Researcher: Which surface of the target, a phosphopantetheine-binding protein from Mycobacteriales, does this nanobody cover?

The target sequence is MADRGGVPPPVFTPTRYRPPHTPTEHIIADTFAEVLGLDRVGLDDNFFTLGGDSLLATRATTRLQLALNTEIPIRTLFDTPTVTDLANHLH

The starting nanobody is QVQLVETGGGLVQPGGSLRLSCTASGFTFRNKLITWYRQAPGKQRELVAVISRKRDDTNYTDSVRGRFTISRDNTKNMVYLQMNSLKPEDTAVYYCNVAYTGSWGQGTQVTVSS

The predicted pose of the binder on its target:
């Protein structure tokens, strides 16, 4: 079907869904999904590619600090924006 | 404020089982991300098990996988941790927690000793 005169939306090619395997990964994935309004977020999904911005990143890090009882500066989310990368950084 | 009460701990021999319960006042577990943590003497509190807010998907730390089961009963507003094949290294105070609340109960002591 041809594009009906608009700029096509950015192509969001879903990564193959890889579910969380540890409690930390599970908490991060669930938090990302809740903040982004998505049904689920997989290990390799990038928070910002999925539609995250600085406001949503602040919300996510605030929730994760409470859920994981650890400090998570917002820069950490920018530097490690996938579930896997953030979990590895916090490990 | 959310108040959490853990019960069901006790002294048990290696290989035994215990079922921990978690209740909350002023709060419901429905659609909440719920965790169990444990803290052994001289160690940091560690995350043991989690159950997702929706789907009830679960995950466990490697040392308990296959032996422990987290579950939720929304009609009774209860969360459980079934602990089977207990080992001395499982000795700790166990805490349930509701994500994002920052509130902790007193925990329930589990001691695995012959």
């Amino acid at each position: 079907m041809a594009d009906r005169g608009g700029v096509p939306p950015p192509v969001f090619t879903p990564t193959r869904y890889r579910p969380p395997h540890t409690p930390t990964e599970h908490i991060i994935a669930d938090t990302f999904a809740e903040v982004l309004g998505l049904d689920r977020v997989g290990l390799d999904d990038n928070f910002f590619t999925l539609g995250g911005d600085s406001l949503l990143a602040t919300r996510a890090t605030t929730r994760l600090q409470l859920a994981l009882n650890t400090e998570i500066p917002i820069r950490t989310l920018f530097d490690t924006p996938t579930v896997t990368d953030l979990a590895n950084h916090l490990h | 404020q959310v108040q959490l009460v853990e019960t069901g701990g006790g002294l048990v021999q290696p290989g035994g089982s215990l079922r921990l319960s978690c209740t909350a006042s002023g709060f419901t577990f429905r659609n909440k991300l719920i965790t169990w943590y444990r803290q052994a003497p001289g160690k940091q509190r560690e995350l043991v098990a989690v159950i997702s807010r929706k789907r009830d998907d679960t995950n466990y730390t490697d040392s308990v996988r296959g032996r422990f089961t987290i579950s939720r009963d929304n009609t009774k507003n209860m969360v459980y941790l079934q602990m089977n094949s207990l080992k001395p290294e499982d000795t700790a105070v166990y805490y349930c927690n509701v994500a994002y609340t920052g509130s902790w109960g007193q925990g329930t002591q589990v001691t695995v000793s012959s």

Modeller: It covers two helical stretches and nearby loops. Numbering runs sequentially along each chain, not by an antibody scheme. The target's Pro23 and Ile27 offer a nonpolar patch beside His26, met by the binder's Leu33, Leu47 and Val50. The target's acidic Asp30, Glu34 and Asp39 face CDR2, while its Thr31, Arg63 and Ala67 meet CDR3. Every structure and binding effect here is computed, not measured.

Researcher: Tell me whether L33P with Y100F improves affinity for the target.

Modeller: No, predicted affinity drops sharply. The binder's Leu33, in CDR1, rests against the target's Ile27 and Asp30, whereas proline only grazes Asp30. In CDR3, Phe100 keeps tyrosine's contact with the target's Arg63 but loses Ala67 and the hydrogen bond to Thr31. This mutant alone cannot apportion the blame.

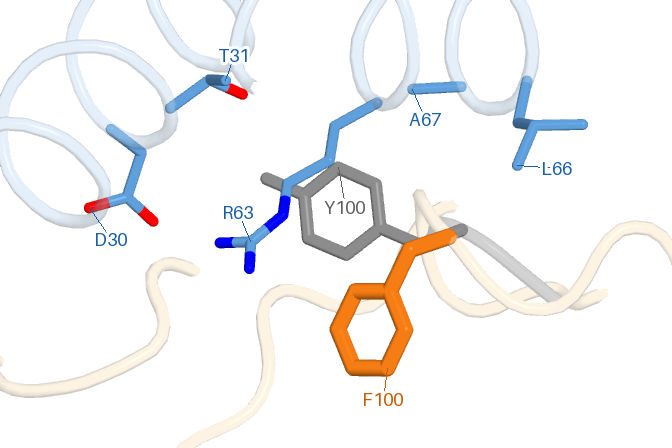
Y100F is shown near the target's Thr31, Arg63 and Ala67, with the old side chain gray, the new one orange and target residues blue. The close-ups each come from a single predicted structure, whose polar contacts are dashed; the text goes by what most predictions agree on, which may be fewer bonds.

Researcher: Is the starting binder improved by I51V with Y100F?

Modeller: It appears not; predicted binding hardly changes. Val51 in CDR2 brushes the target's His26, where isoleucine made no lasting contact. Phe100 lies against the target's Thr31, Arg63 and Ala67 without the hydrogen bond. The hydroxyl therefore seems dispensable, which makes proline the likelier cause of the previous loss.

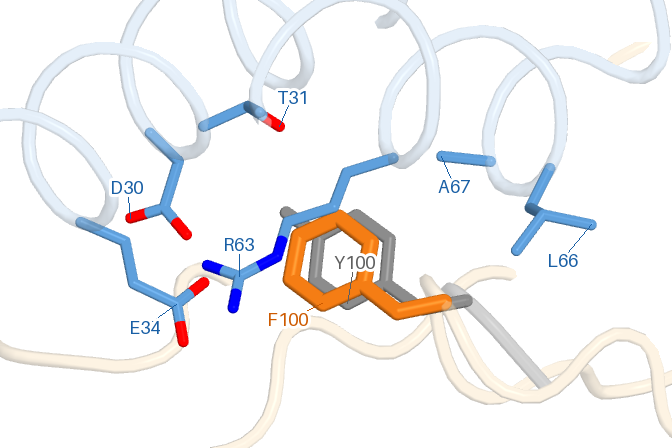
Y100F is shown with the target's Thr31, Arg63, Leu66 and Ala67.

Researcher: Does V50Y confer improved recognition of the target?

Modeller: No, modelled recognition is far worse. The binder's Val50, in CDR2, fits against the target's Pro23 and His26. With tyrosine there is no reliable placement of the binder, so I can only infer that the ring is too bulky for that space.

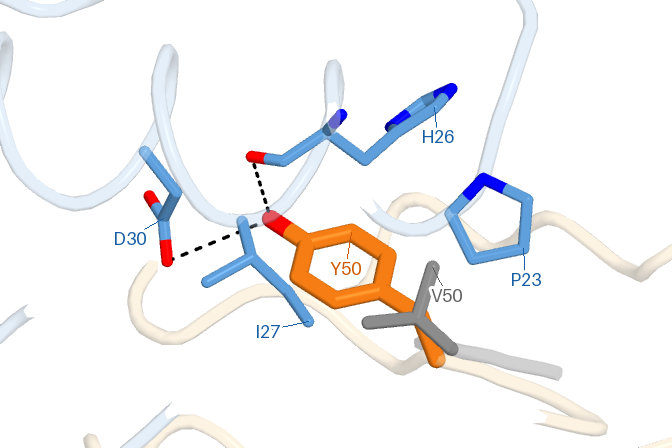
V50Y is shown beside the target's Pro23, His26 and Ile27.

Researcher: Would D57T with Y100D raise affinity?

Modeller: No, computed affinity falls steeply. The binder's Asp57, in CDR2, only skims the target's His26, while Tyr100 covers Arg63 and Ala67. Aspartate at 100 trades a broad ring for a small charged group, which might be costly, but the complex becomes too uncertain to separate the replacements.

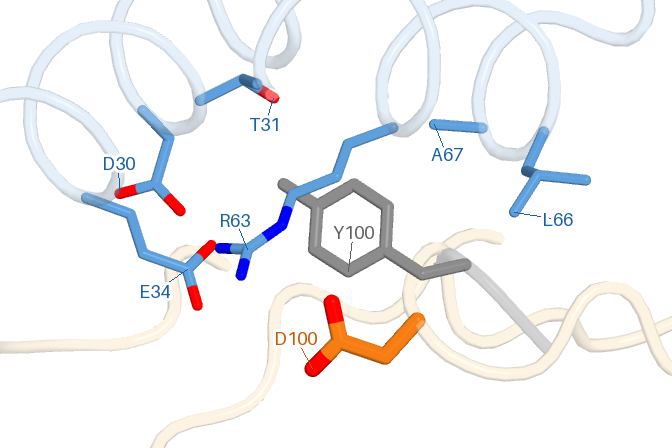
Y100D is shown near the target's Thr31, Arg63 and Ala67.

Researcher: Is the binder improved by R55N with D57Y?

Modeller: It appears not; predicted binding is much worse. The binder's Arg55, in CDR2, forms a salt bridge with the target's Asp39, though it also sits near the positive Arg40. Asparagine removes that charge, and tyrosine adds bulk near the target's His26. No dependable arrangement emerges to show which matters.

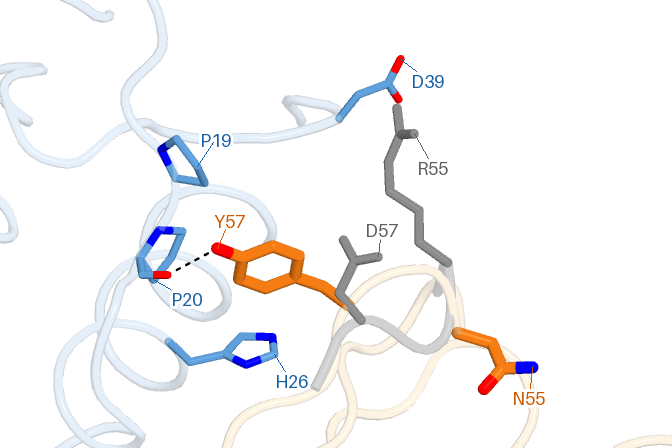
D57Y and R55N are shown with the target's Pro19, Pro20, His26 and Asp39.

Researcher: Does R53D improve recognition?

Modeller: No, predicted recognition worsens greatly. The binder's Arg53, in CDR2, lies along the target's Asp30 and Glu34 and forms salt bridges with both. Aspartate leaves the docking unresolved, plausibly because it is short and brings negative charge to an already acidic patch.

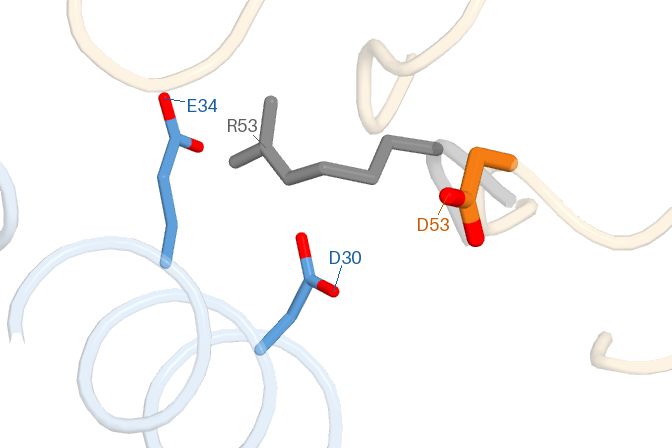
R53D is shown facing the target's Asp30 and Glu34.

Researcher: Tell me whether Y100L improves affinity.

Modeller: No, computed affinity is steady. Leu100 gives up tyrosine's contacts and just reaches the target's Leu66. Meanwhile the binder's Ala99 meets the target's Ala67, and its Thr35 meets Ile27. These may compensate; at least, an aromatic ring does not seem essential here.

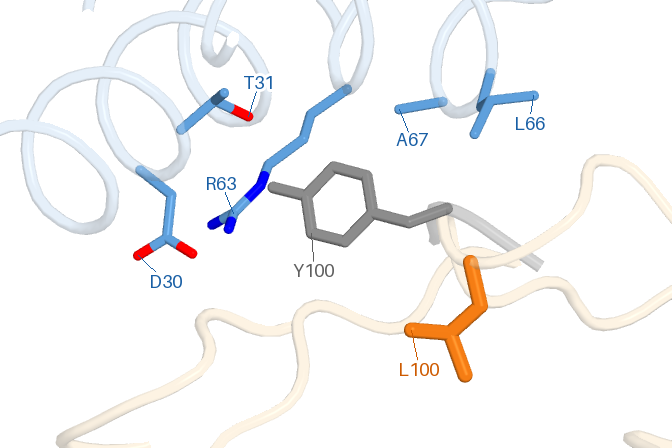
Y100L is shown near the target's Thr31, Arg63, Leu66 and Ala67.

Researcher: Is the binder improved by R53S with D57T?

Modeller: It appears not; modelled binding worsens badly, with no settled binding position. Serine cannot reproduce Arg53's salt bridges to the target's Asp30 and Glu34. That could explain it, but threonine at 57, by the target's His26, has now appeared in two poor mutants and may contribute.

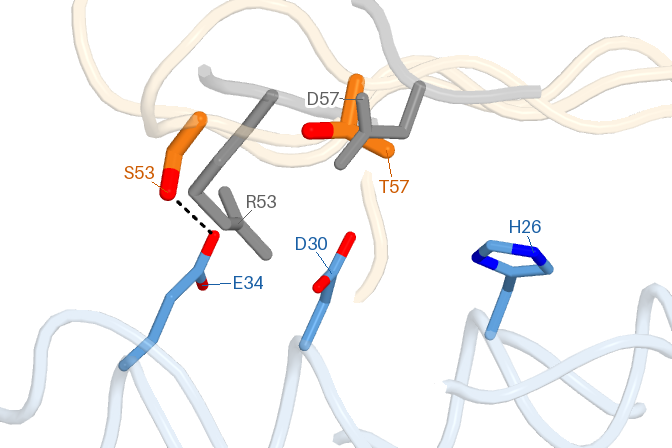
R53S and D57T are shown with the target's His26, Asp30 and Glu34.

Researcher: Does R55F confer improved recognition?

Modeller: Yes, predicted recognition improves, and this becomes the running best. Phenylalanine gives up the salt bridge to the target's Asp39 and lies against both Asp39 and Arg40. Probably a neutral ring suits this mixed-charge loop because it offers surface without repelling Arg40. The binder's Arg53 also loses its Glu34 salt bridge but gains hydrogen bonds with the target's Asp30 and the backbone of Ala33.

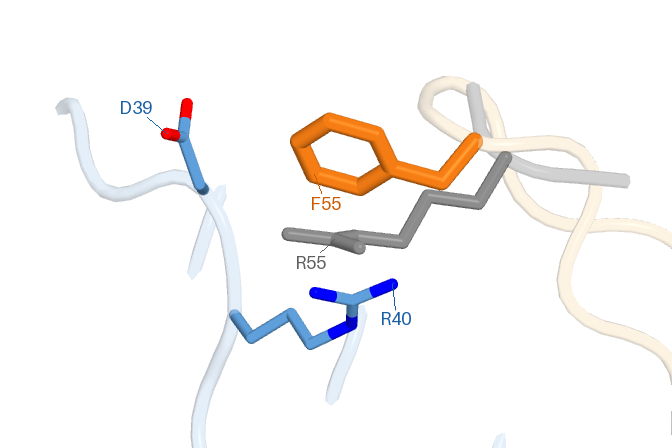
R55F is shown beside the target's Asp39 and Arg40.

Researcher: With Phe55 carried forward, would D57E raise affinity?

Modeller: No, predicted affinity stays about level, so aspartate remains. In the running best, Asp57 forms a salt bridge with the target's Arg40 and a backbone hydrogen bond to His26. Glutamate preserves both, suggesting either acid serves, although the binder's Lys54 loses its salt bridge to the target's Asp39.

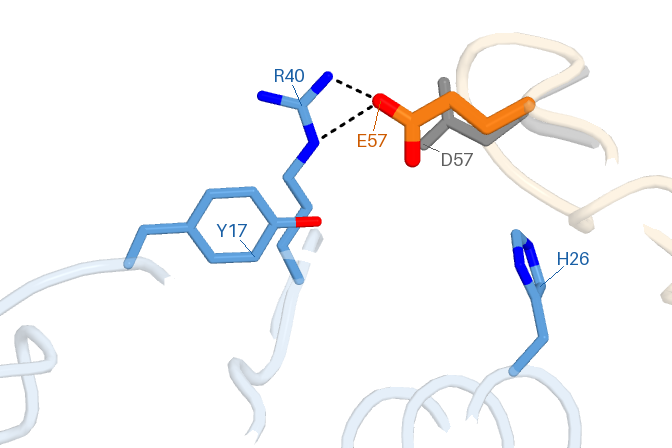
D57E is shown with the target's Tyr17, His26 and Arg40.

Researcher: Is the running best improved by L33K with R53E?

Modeller: It appears not; computed binding is far worse, and the binder finds no convincing position. Lysine puts a charge where Leu33 met the target's Ile27. Glutamate reverses the charge where Arg53 lay along the target's Asp30, Ala33 and Glu34. Either could be damaging.

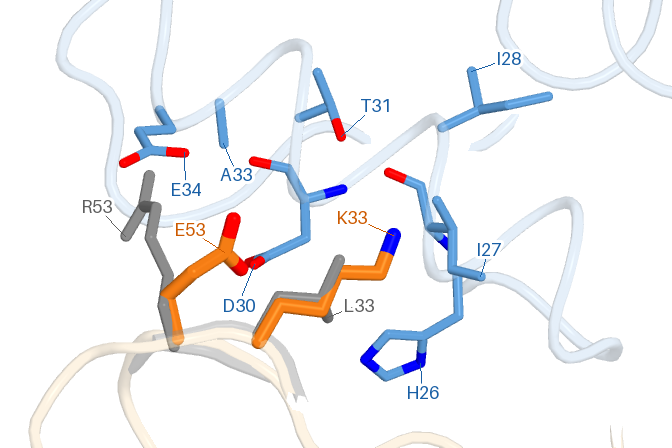
R53E and L33K, laid onto the earlier design's pose, are shown near the target's Ile27, Asp30 and Glu34.

Researcher: Does V50S with F55R improve recognition?

Modeller: No, modelled recognition deteriorates markedly. Ser50 hydrogen-bonds to the target's His26 but loses valine's contact with Pro23. Restoring Arg55 puts positive charge near the target's Arg40 again, and the binder's Asp57 loses its salt bridge to that residue. The new hydrogen bond apparently cannot offset these combined losses.

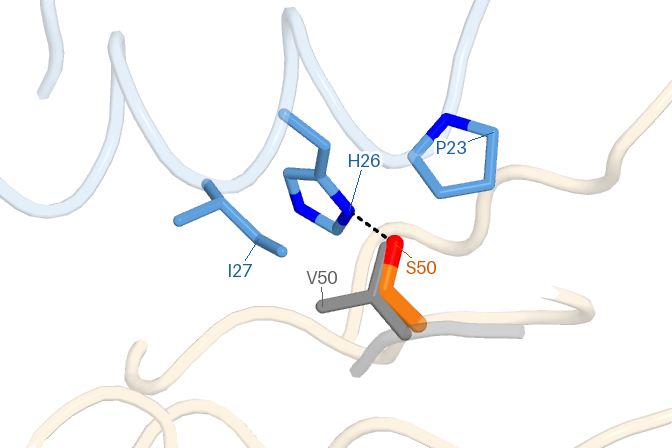
V50S is shown beside the target's Pro23, His26 and Ile27.

Researcher: Tell me whether T101L with G102T improves affinity.

Modeller: Yes, predicted affinity improves, and both join the running best. In CDR3, Thr102 reaches the target's Leu66, where glycine had no side chain to offer. Position 101 has no persistent target contact before or after. The binder's Ala99 gains a backbone-to-backbone hydrogen bond with the target's Ala67, while Tyr100 exchanges Thr31 for Glu34. The added coverage may help, but neither replacement is isolated.

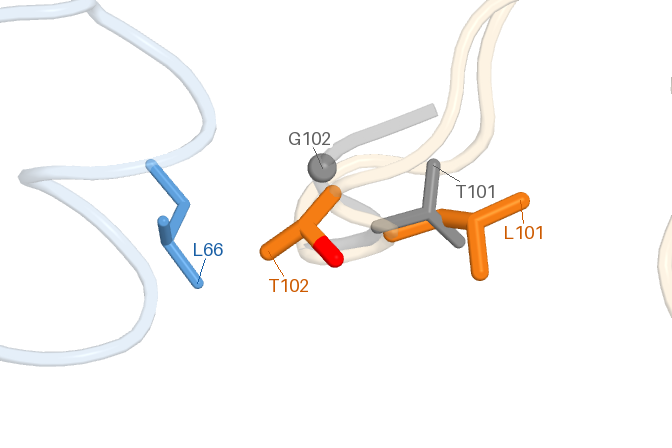
G102T and T101L are shown with the target's Leu66.

Researcher: Is that design improved by F29L with I34S?

Modeller: It appears so; computed binding improves, and this pair is carried forward too. Neither CDR1 position makes lasting contact with the target, before or after. The binder's Tyr100 regains its hydrogen bond to the target's Thr31 and meets Leu66, while leaving Glu34, and the Ala99 backbone bond disappears. An indirect shift of the loops is possible, but the contacts do not really explain the gain.

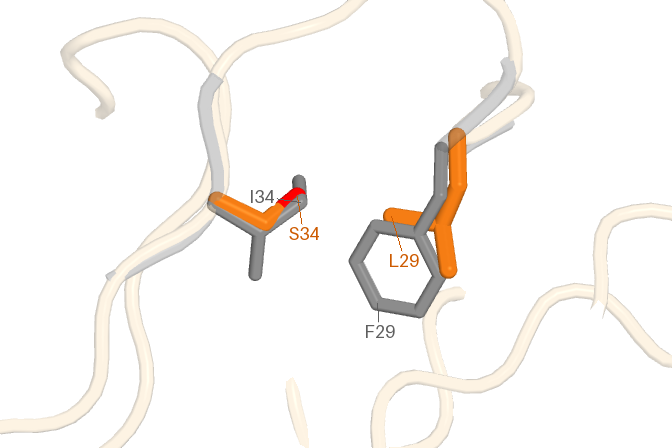
F29L and I34S are shown, with no target residue close enough to be drawn.

Researcher: Does L33K alone confer improved recognition?

Modeller: No, predicted recognition is far worse than for the running best. Lysine still touches the target's Ile27 but loses leucine's contact with Asp30, and makes no salt bridge to it. I infer that this spot needs a fitted nonpolar side chain, despite the acid nearby.

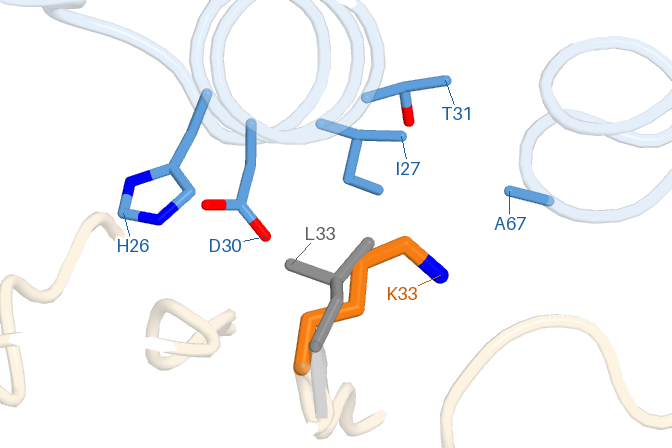
L33K is shown near the target's His26, Ile27 and Asp30.

Researcher: Would S34I with F55R raise affinity?

Modeller: No, modelled affinity drops heavily. Both restore starting residues. Ile34, like serine, has no stable target contact, while Arg55 presses against the target's like-charged Arg40. The binder's Lys54 and Asp57 lose their salt bridges to the target's Asp39 and Arg40, and Tyr100 loses its hydrogen bond to Thr31. This fits the earlier preference for Phe55, though position 34 may share responsibility.

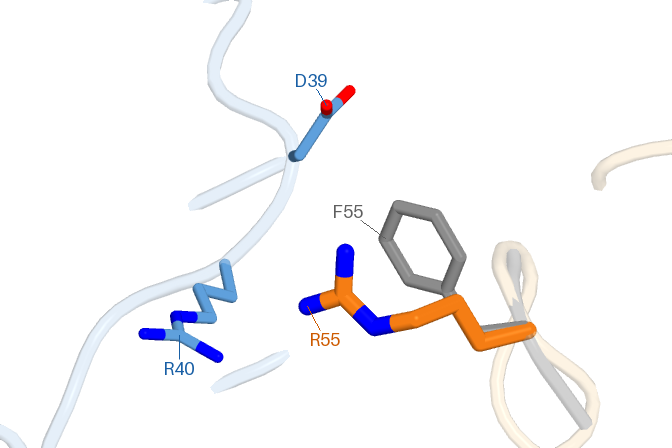
F55R is shown beside the target's Asp39 and Arg40.

Researcher: Is the running best improved by R53Y?

Modeller: It appears not; predicted binding worsens. Tyrosine keeps much of arginine's role, touching the target's Asp30 and Glu34 and retaining hydrogen bonds with Asp30 and the Leu38 backbone. It loses the Asp30 salt bridge and the contact with the target's Ala33. The binder's Ser52 gains hydrogen bonds to the target's His26 and Asp30, but these apparently do not replace arginine's charge and reach.

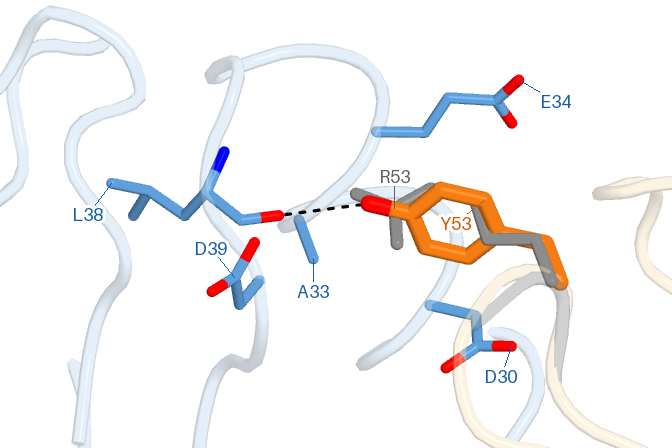
R53Y is shown with the target's Asp30, Ala33, Glu34 and Leu38.

Researcher: Which design comes out best overall?

Modeller: The one carrying F29L, I34S, R55F, T101L and G102T. It is predicted to bind far better than the start, with a confidently modelled interface.

Its sequence is QVQLVETGGGLVQPGGSLRLSCTASGFTLRNKLSTWYRQAPGKQRELVAVISRKFDDTNYTDSVRGRFTISRDNTKNMVYLQMNSLKPEDTAVYYCNVAYLTSWGQGTQVTVSS

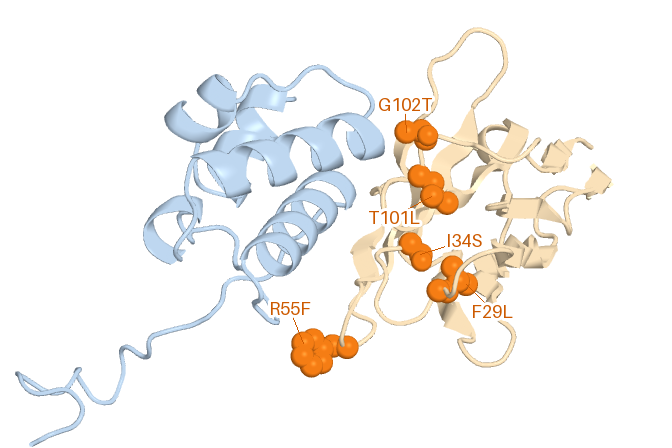
The whole final complex is shown with the target pale blue, the binder pale orange and side chains that differ from the start as orange spheres.

Researcher: What does this target want from a binder?

Modeller: The predictions favor compact nonpolar side chains over the target's Pro23, His26 and Ile27, supplied by the binder's Leu33 and Val50 alongside Leu47. They favor arginine at binder position 53 against the acidic patch around the target's Asp30. At the target's Asp39 and Arg40, they favor phenylalanine at 55, flanked by Lys54 and either acid at 57.

Binder position 100 tolerates tyrosine, phenylalanine or leucine. Thr102 adds contact with the target's Leu66, though its benefit, like those of Leu101, Leu29 and Ser34, is seen only in a pair. The binder's Tyr37, Asn59 and Arg65 hydrogen-bond to the target's backbone, but their importance is untested.

The predictions argue against lysine and probably proline at binder position 33, a bulky ring at 50, an acid or tyrosine at 53, and a positive charge at 55 beside the target's Arg40.